# Designing a nanobody against a bacterial CENP-V/GFA domain-containing protein

Target sequence: MVASISGSIQGDECIESYFFCQHCGVYTVEVYWDMFSGDEKASVHGPVSKAEGDAQVELIGQCSRPWDKKCRCPAHLSYFGESLD

Starting nanobody, numbered sequentially along the chain: DVQLVESGGGLVQPGGSLRLSCAASGRTISDYAMGWFRQAPGKEREFVVAITSYGNNHDAVSLEGRFTISRDNAKNTVYLQINSLRPEDTAVYYCASRKSLSLAGRHRPGGYDYWGQGTLVTVSS

The two are predicted to dock like this:
């Protein structure tokens, strides 16, 4: 795992985790949801290009508290957009 | 700002198919995630399907894969293919866009910055 960021979106909590495959030269992203309803879901997304993944990892790295679902720093707002609680 | 205009709605019989279009203007959509939502009379706007800026598709599990999103960045247009139409699919269908990088917010209307005016799909009962 290269980077991870946690957020809360309309009461649902999520974790987005970035994995880089050095052999493949691409990222995969794992999205984990802890839904307000009590449902939990995980999904894997990819491939994400090295260029796109590197930019997202760099943005996440600007946050001092990427694990904090309640963080509203500039990096969190940039990453999650207006949907961030 | 992005302006979105949906088209292709109409009256169809159950079991039929439709293809909706969403023409974007103002900005290119290549950097945007795009989604389709629908709103039946008296109901909240609900998620149908989305496509990320890097091409991954996500649909609502309850729709059983009957809805497919695609994009043509050269035409600045997003499409919604609707198959095996049912009377409960009757709704106004909305195209929406978001610049957010997050994958997690794609299923919520509040996660989208720009919206079209909608196109009506009516499936006869």
């Amino acid at each position: 795992m290269v980077a991870s960021i946690s957020g809360s979106i309309q009461g649902d909590e999520c974790i987005e985790s970035y994995f880089f495959c050095q052999h493949c030269g691409v990222y995969t992203v794992e999205v984990y949801w802890d839904m307000f309803s009590g449902d939990e879901k995980a999904s894997v997304h990819g491939p994400v290009s090295k260029a796109e993944g590197d930019a997202q990892v760099e943005l996440i790295g600007q946050c001092s508290r990427p694990w904090d679902k309640k963080c509203r720093c500039p990096a969190h707002l940039s990453y999650f957009g207006e949907s961030l609680d | 700002d992005v302006q979105l205009v949906e088209s292709g709605g109409g009256l169809v019989q159950p079991g039929g198919s439709l293809r909706l279009s969403c023409a974007a203007s103002g900005r290119t959509i290549s950097d945007y995630a795009m989604g389709w939502f629908r709103q039946a009379p008296g109901k909240e706007r609900e998620f149908v399907v989305a496509i990320t800026s890097y091409g991954n598709n996500h649909d609502a599990v309850s729709l059983e894969g009957r809805f497919t999103i695609s994009r043509d960045n050269a035409k600045n247009t997003v499409y919604l293919q609707i198959n095996s139409l049912r009377p409960e699919d009757t709704a106004v269908y909305y195209c929406a866009s978001r610049k957010s990088l997050s994958l997690a917010g794609r299923h919520r209307p509040g996660g989208y910055d720009y919206w079209g005016q909608g196109t009506l799909v009516t499936v006869s009962s």

All structures and outcomes here are computed, not measured, and each verdict reflects how good a predicted interface looks.

## The CDR2 and CDR3 loops

Q: The starting nanobody is the first template, the best design so far. What do Y54F in CDR2 and R98M in CDR3 do to it?

A: The design comes out about level in the prediction, so the template stays. Removing a hydroxyl and a positive charge leaves the nanobody as it began, without a reliable placement on the target.

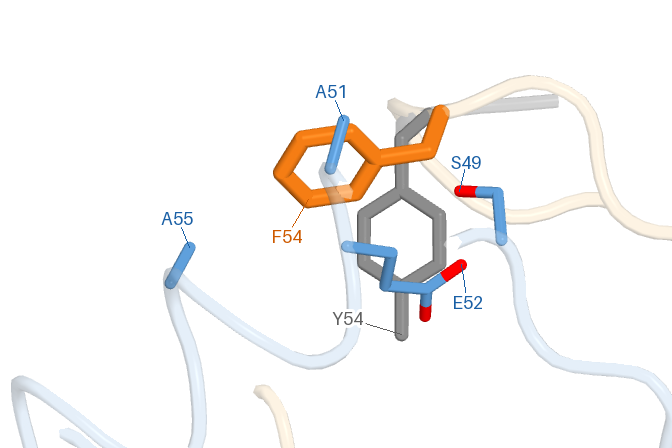
Y54F near target Ala51, Glu52 and Ala55, with the old binder laid onto the new pose, the old side chain gray, the new one orange and target residues blue. Each close-up shows one of several predicted models, with close polar atoms joined by dashes; some don't hold up in repeat predictions, and the text doesn't count them.

Q: What about Y54T in CDR2 with L103K and G105P in CDR3?

A: This design comes out behind and is dropped. Neither it nor the template docks convincingly, so contacts cannot explain the difference.

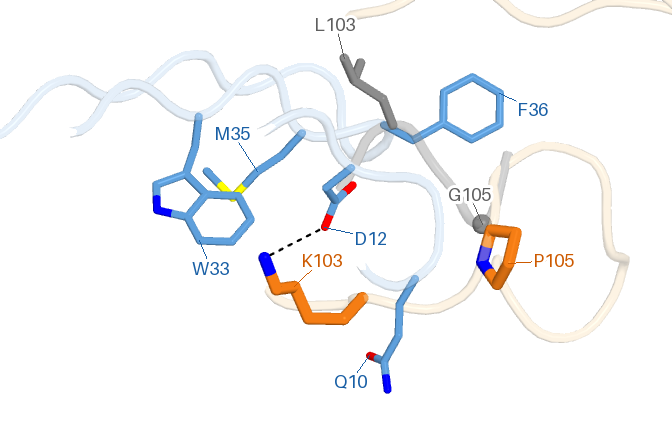
L103K and G105P near target Asp12, Trp33 and Met35, with the old binder laid onto the new pose.

Q: How does S100G, in CDR3, fare alone?

A: The prediction hardly changes, and the template stays. Glycine allows more backbone freedom, but the pose remains uncertain.

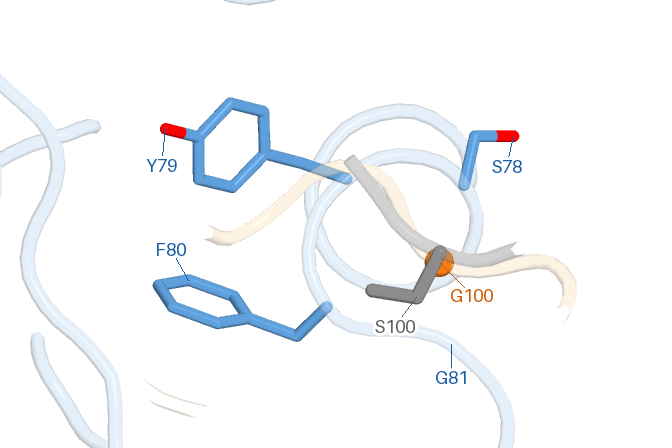
S100G near target Ser78, Tyr79 and Phe80.

Q: What happens with L103I and G105L, both in CDR3?

A: The design comes out ahead and becomes the template. A well-defined pose appears. Ile103 rests on target Val29, Val31 and His45, and its backbone hydrogen-bonds to target Glu16. Leu105 lies against target Ile9, Phe80 and Ser83. Covering these largely nonpolar surfaces plausibly anchors the loop, though this design cannot divide the credit.

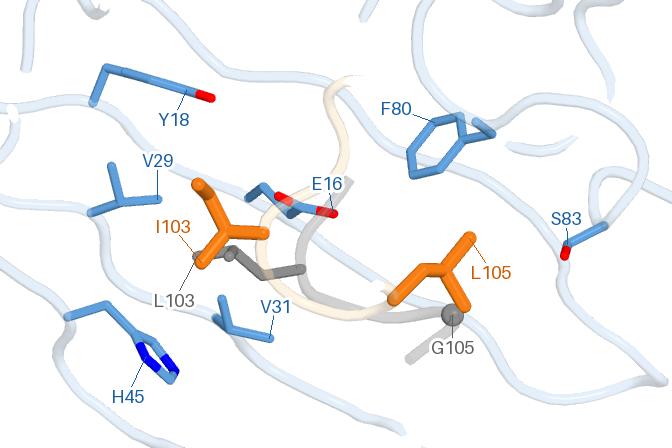
L103I and G105L with target Glu16, Val29, Val31, His45 and Phe80.

## CDR3 and the target's strands

Q: What is the effect of N56S in CDR2 with S100W and S102K in CDR3?

A: The design falls far behind in the prediction and is discarded. In the template, Asn56 hydrogen-bonds to target Ser49 and Glu52, Ser100 to the backbone of target Tyr79, and Ser102 to target Glu16. The variant has no dependable pose. Bulky replacements may crowd the serine sites, but no substitution is tested alone.

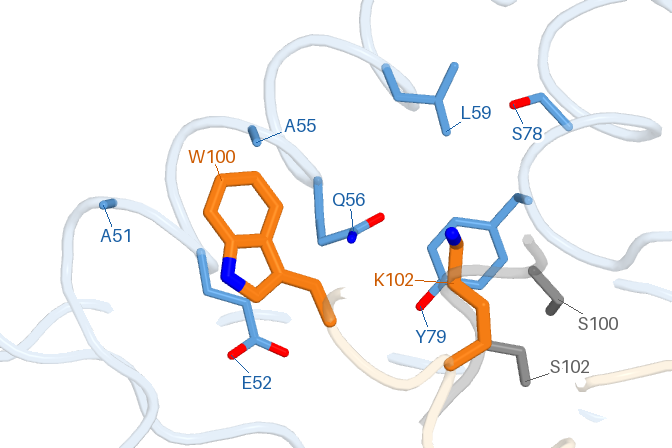
S102K and S100W with target Glu52, Gln56, Ser78 and Tyr79.

Q: How does A104I, in CDR3, compare?

A: It comes out behind, so alanine stays. Ala104 nestles against target Glu16, Val31 and Trp33. Isoleucine keeps the latter two contacts and meets Glu16 through a backbone hydrogen bond instead. Its branched side chain may fit this spot less comfortably.

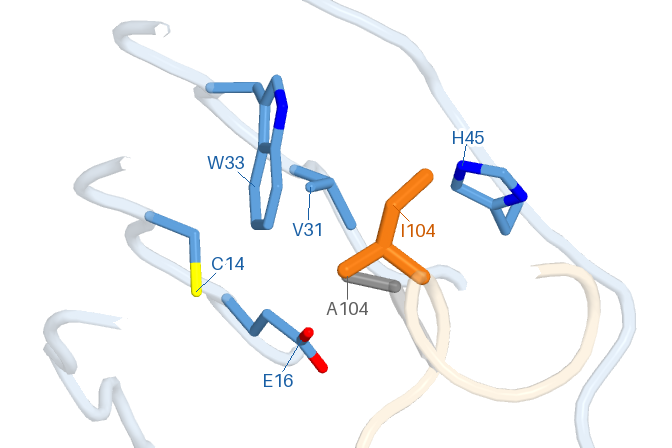
A104I with target Glu16, Val31 and Trp33.

Q: What follows from N56L in CDR2 with S100A and I103K in CDR3?

A: The prediction puts this design far behind, and it is dropped. No reliable pose survives. The substitutions remove the hydrogen-bonding side chains of Asn56 and Ser100 and put a charge where Ile103 covered target Val29 and Val31. Any of these could contribute.

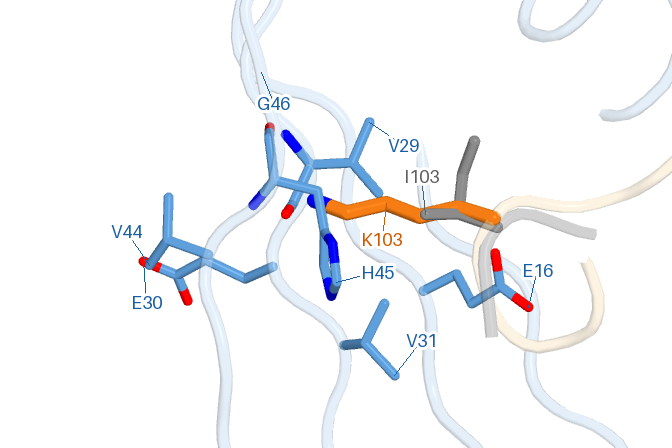
I103K near target Val29, Val31 and His45, with the variant laid onto the earlier design's pose.

Q: What does H107Y, further along CDR3, do?

A: It comes out ahead, giving a new template. His107 only grazes target His45, whereas Tyr107 both lies against it and hydrogen-bonds to it. The longer, hydroxyl-tipped aromatic side chain seems to bridge the gap.

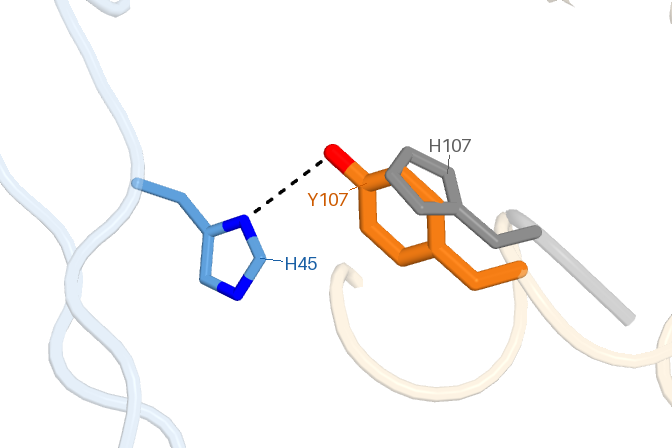
H107Y with target His45.

Q: And A104V, in CDR3?

A: Valine finishes behind in the prediction and is not kept. It retains alanine's contacts with target Val31 and Trp33 and the backbone bond to target Glu16, and also reaches target Cys14. No lost contact explains the result, but valine and isoleucine both branch next to the backbone, which this position may tolerate poorly.

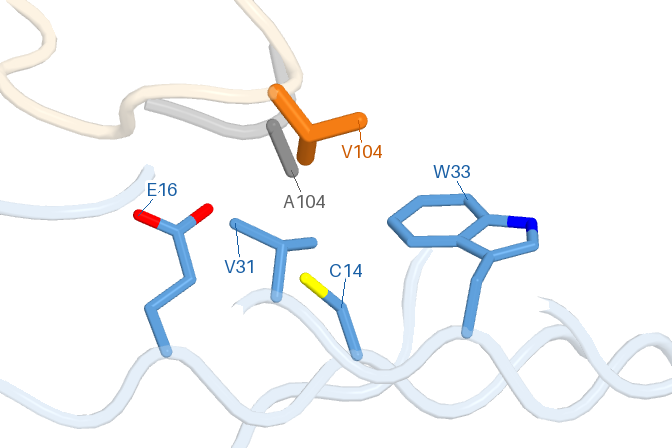
A104V with target Cys14, Glu16, Val31 and Trp33.

Q: How do S102D and I103A, neighbors in CDR3, fare?

A: They come out far behind, leaving the template unchanged. The pose becomes uncertain. Aspartate brings a negative charge where Ser102 hydrogen-bonded to the acidic target Glu16, and alanine offers much less surface to target Val29, Val31 and His45. Both are plausible causes.

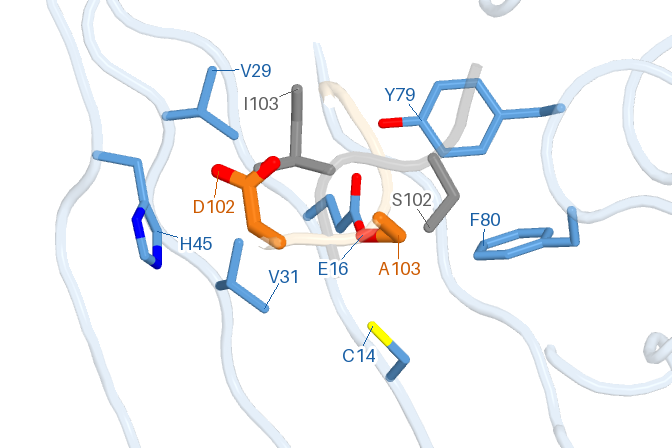
I103A and S102D with target Glu16, Val29, Val31 and His45.

## Both loops and the target's helices

Q: What does N56T do in CDR2?

A: The design is roughly even in the prediction, and Asn56 stays. Threonine only brushes target Glu52, and the hydrogen bonds to that glutamate from binder Asn56 and Thr52 disappear. These bonds apparently matter little here.

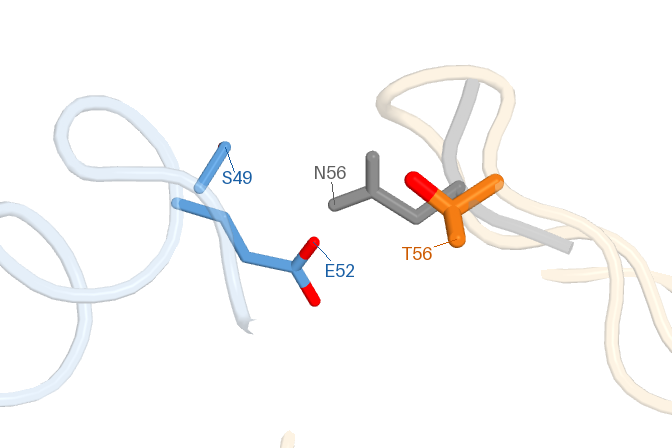
N56T with target Ser49 and Glu52.

Q: What about Y54M in CDR2 with S100M and G110S in CDR3?

A: The design comes out behind and is set aside. Met54 touches target Glu52 but loses tyrosine's contact with target Ala51, and binder Thr52 lets go of that glutamate. Met100 trades serine's hydrogen bond to target Tyr79 for contact with target Phe80 and Gly81. Ser110 preserves a backbone bond to target Ser83. The new packing seems not to repay the losses.

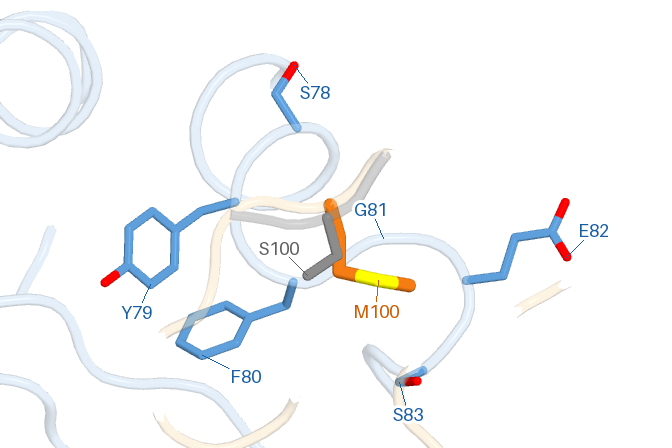
S100M with target Tyr79, Phe80 and Gly81.

Q: What comes of Y54F in CDR2 with L101F and S102D in CDR3?

A: It lands far behind in the prediction and is discarded. Phe54 shifts from target Ala51 to Ala55, while Phe101 keeps leucine's contacts and adds target Leu59. Asp102 replaces serine's hydrogen bond to target Glu16 with like charges close together. Binder Ala104 and Leu105 also lose contact with target Val31 and Phe80, respectively, and binder Ser100 loses its hydrogen bond. Repulsion is a likely contributor, since both S102D designs do badly, but it is never isolated.

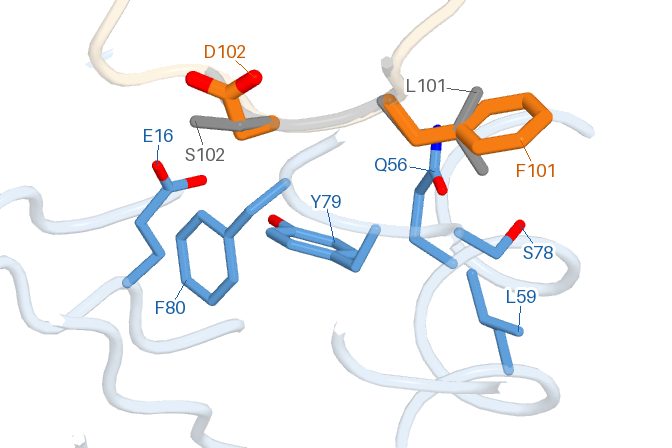
L101F and S102D with target Glu16, Gln56, Leu59 and Tyr79.

Q: How does Y54F in CDR2 fare with I103F in CDR3?

A: This pair comes out far behind, so the template holds. Phe54 keeps tyrosine's contacts and adds target Ala55, though binder Thr52 loses its bond to target Glu52. Phe103 stays on target Val29 and His45 but exchanges Val31 for Val48. A broad ring may suit this site less than isoleucine, although the modest contact changes do not fully explain the drop.

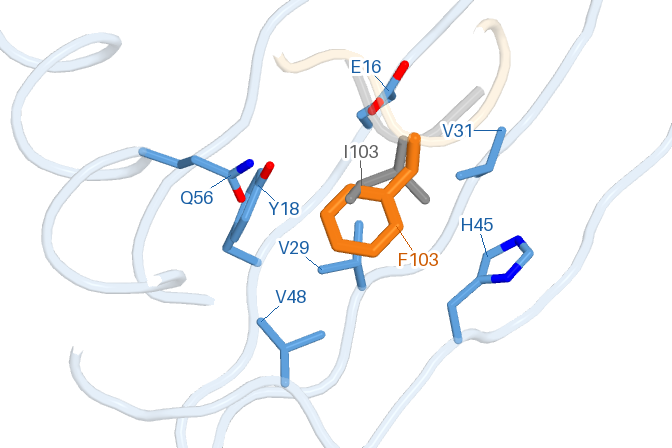
I103F with target Val29, Val31, His45 and Val48.

## CDR3 and the target's C-terminal region

Q: What happens with T52S in CDR2 plus S100G and G111A in CDR3?

A: The design comes out far ahead and becomes the template. Ser52 keeps the hydrogen bond to target Glu52. Gly100 gives up serine's bond to target Tyr79, and Ala111, like the glycine before it, only skims target Ser83.

The gains lie elsewhere. Binder Arg98 now hydrogen-bonds to the backbone of target Phe80, and Leu105 reaches target Trp33. Meanwhile, binder Asn56, Ile103 and Leu105 lose contact with target Glu52, Val31 and Ser83, respectively. The loop may settle into a better fit, but no single substitution earns the credit, and S100G alone made little difference to the starting nanobody.

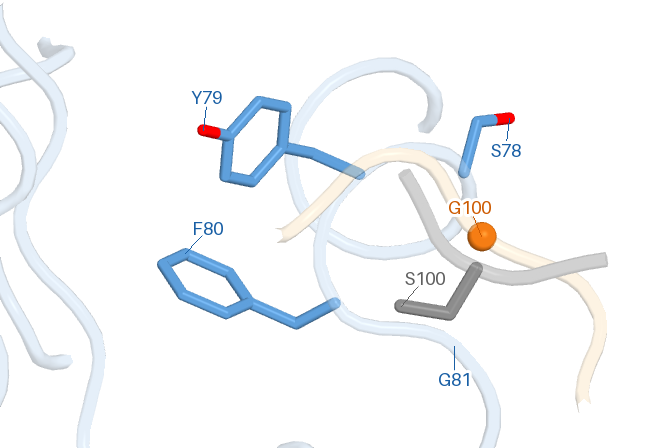
S100G with target Ser78, Tyr79, Phe80 and Gly81.

Q: What does L105G, a return to the original CDR3 residue, do?

A: It comes out far behind in the prediction, so leucine stays. Leu105 covers target Ile9, Trp33 and Phe80, whereas glycine makes no lasting contact. Hydrogen bonds from binder Ser52 and Arg98 vanish too, although Ile103 regains target Val31. This lone substitution suggests that Leu105 is a hydrophobic anchor supporting the wider interface.

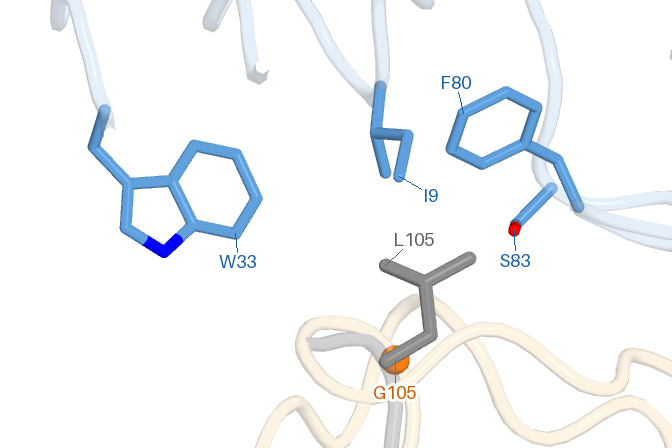
L105G with target Ile9, Trp33 and Phe80.

Q: What about G100Y, R106Q and D113V, all in CDR3?

A: The prediction leaves the design far behind, and it is dropped. It no longer docks reliably. Valine removes a negative charge near target Glu82, which might help, but glutamine cannot reproduce Arg106's salt bridge to target Glu52. Tyrosine also adds bulk beside target Ser78 and Tyr79. Their separate effects are unknown.

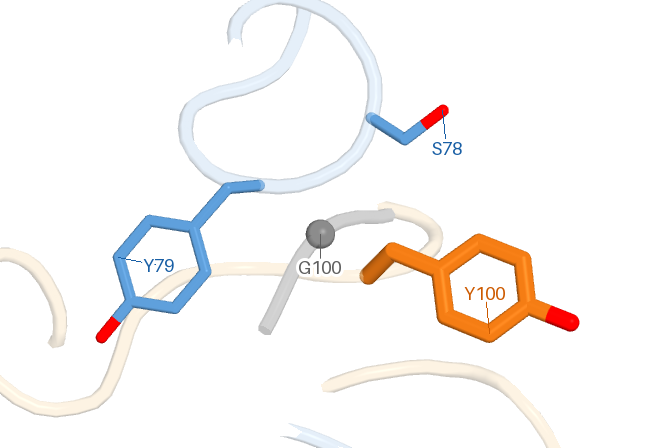
G100Y near target Ser78 and Tyr79, with the variant laid onto the earlier design's pose.

## The whole interface

The best design carries T52S, S100G, L103I, G105L, H107Y and G111A, and comes out far ahead of the start in the prediction.

Its sequence: DVQLVESGGGLVQPGGSLRLSCAASGRTISDYAMGWFRQAPGKEREFVVAISSYGNNHDAVSLEGRFTISRDNAKNTVYLQINSLRPEDTAVYYCASRKGLSIALRYRPGAYDYWGQGTLVTVSS

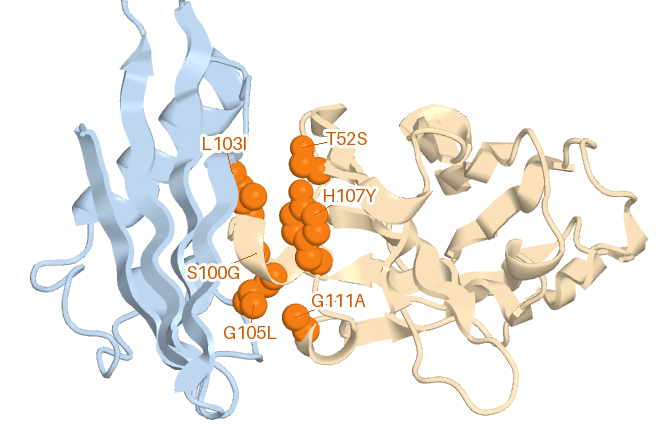
The final complex, with the target pale blue, the binder pale orange and side chains that differ from the start as orange spheres.

The predictions favor a CDR3 that combines hydrophobic packing with backbone hydrogen bonds. The clearest single-substitution evidence supports Leu105 on target Ile9, Trp33 and Phe80, Tyr107 against target His45, and a small Ala104 beside target Val31 and Trp33. Evidence from combined substitutions favors aliphatic Ile103 on target Val29 and His45, and a small, uncharged Ser102 bonding to target Glu16.

Binder Leu101 and Ser102 pair their backbones with target Tyr79, and Arg98 bonds to the backbone of target Phe80. Binder Arg106 and Arg108 form modelled salt bridges with target Glu52 and Asp12, respectively. From CDR2, Ser52 and Tyr54 meet the helix around target Glu52.

The predictions argue against glycine at binder position 105 and valine or isoleucine at 104. Less certainly, they disfavor bulk at 100, aspartate or lysine at 102, and lysine, alanine or phenylalanine at 103.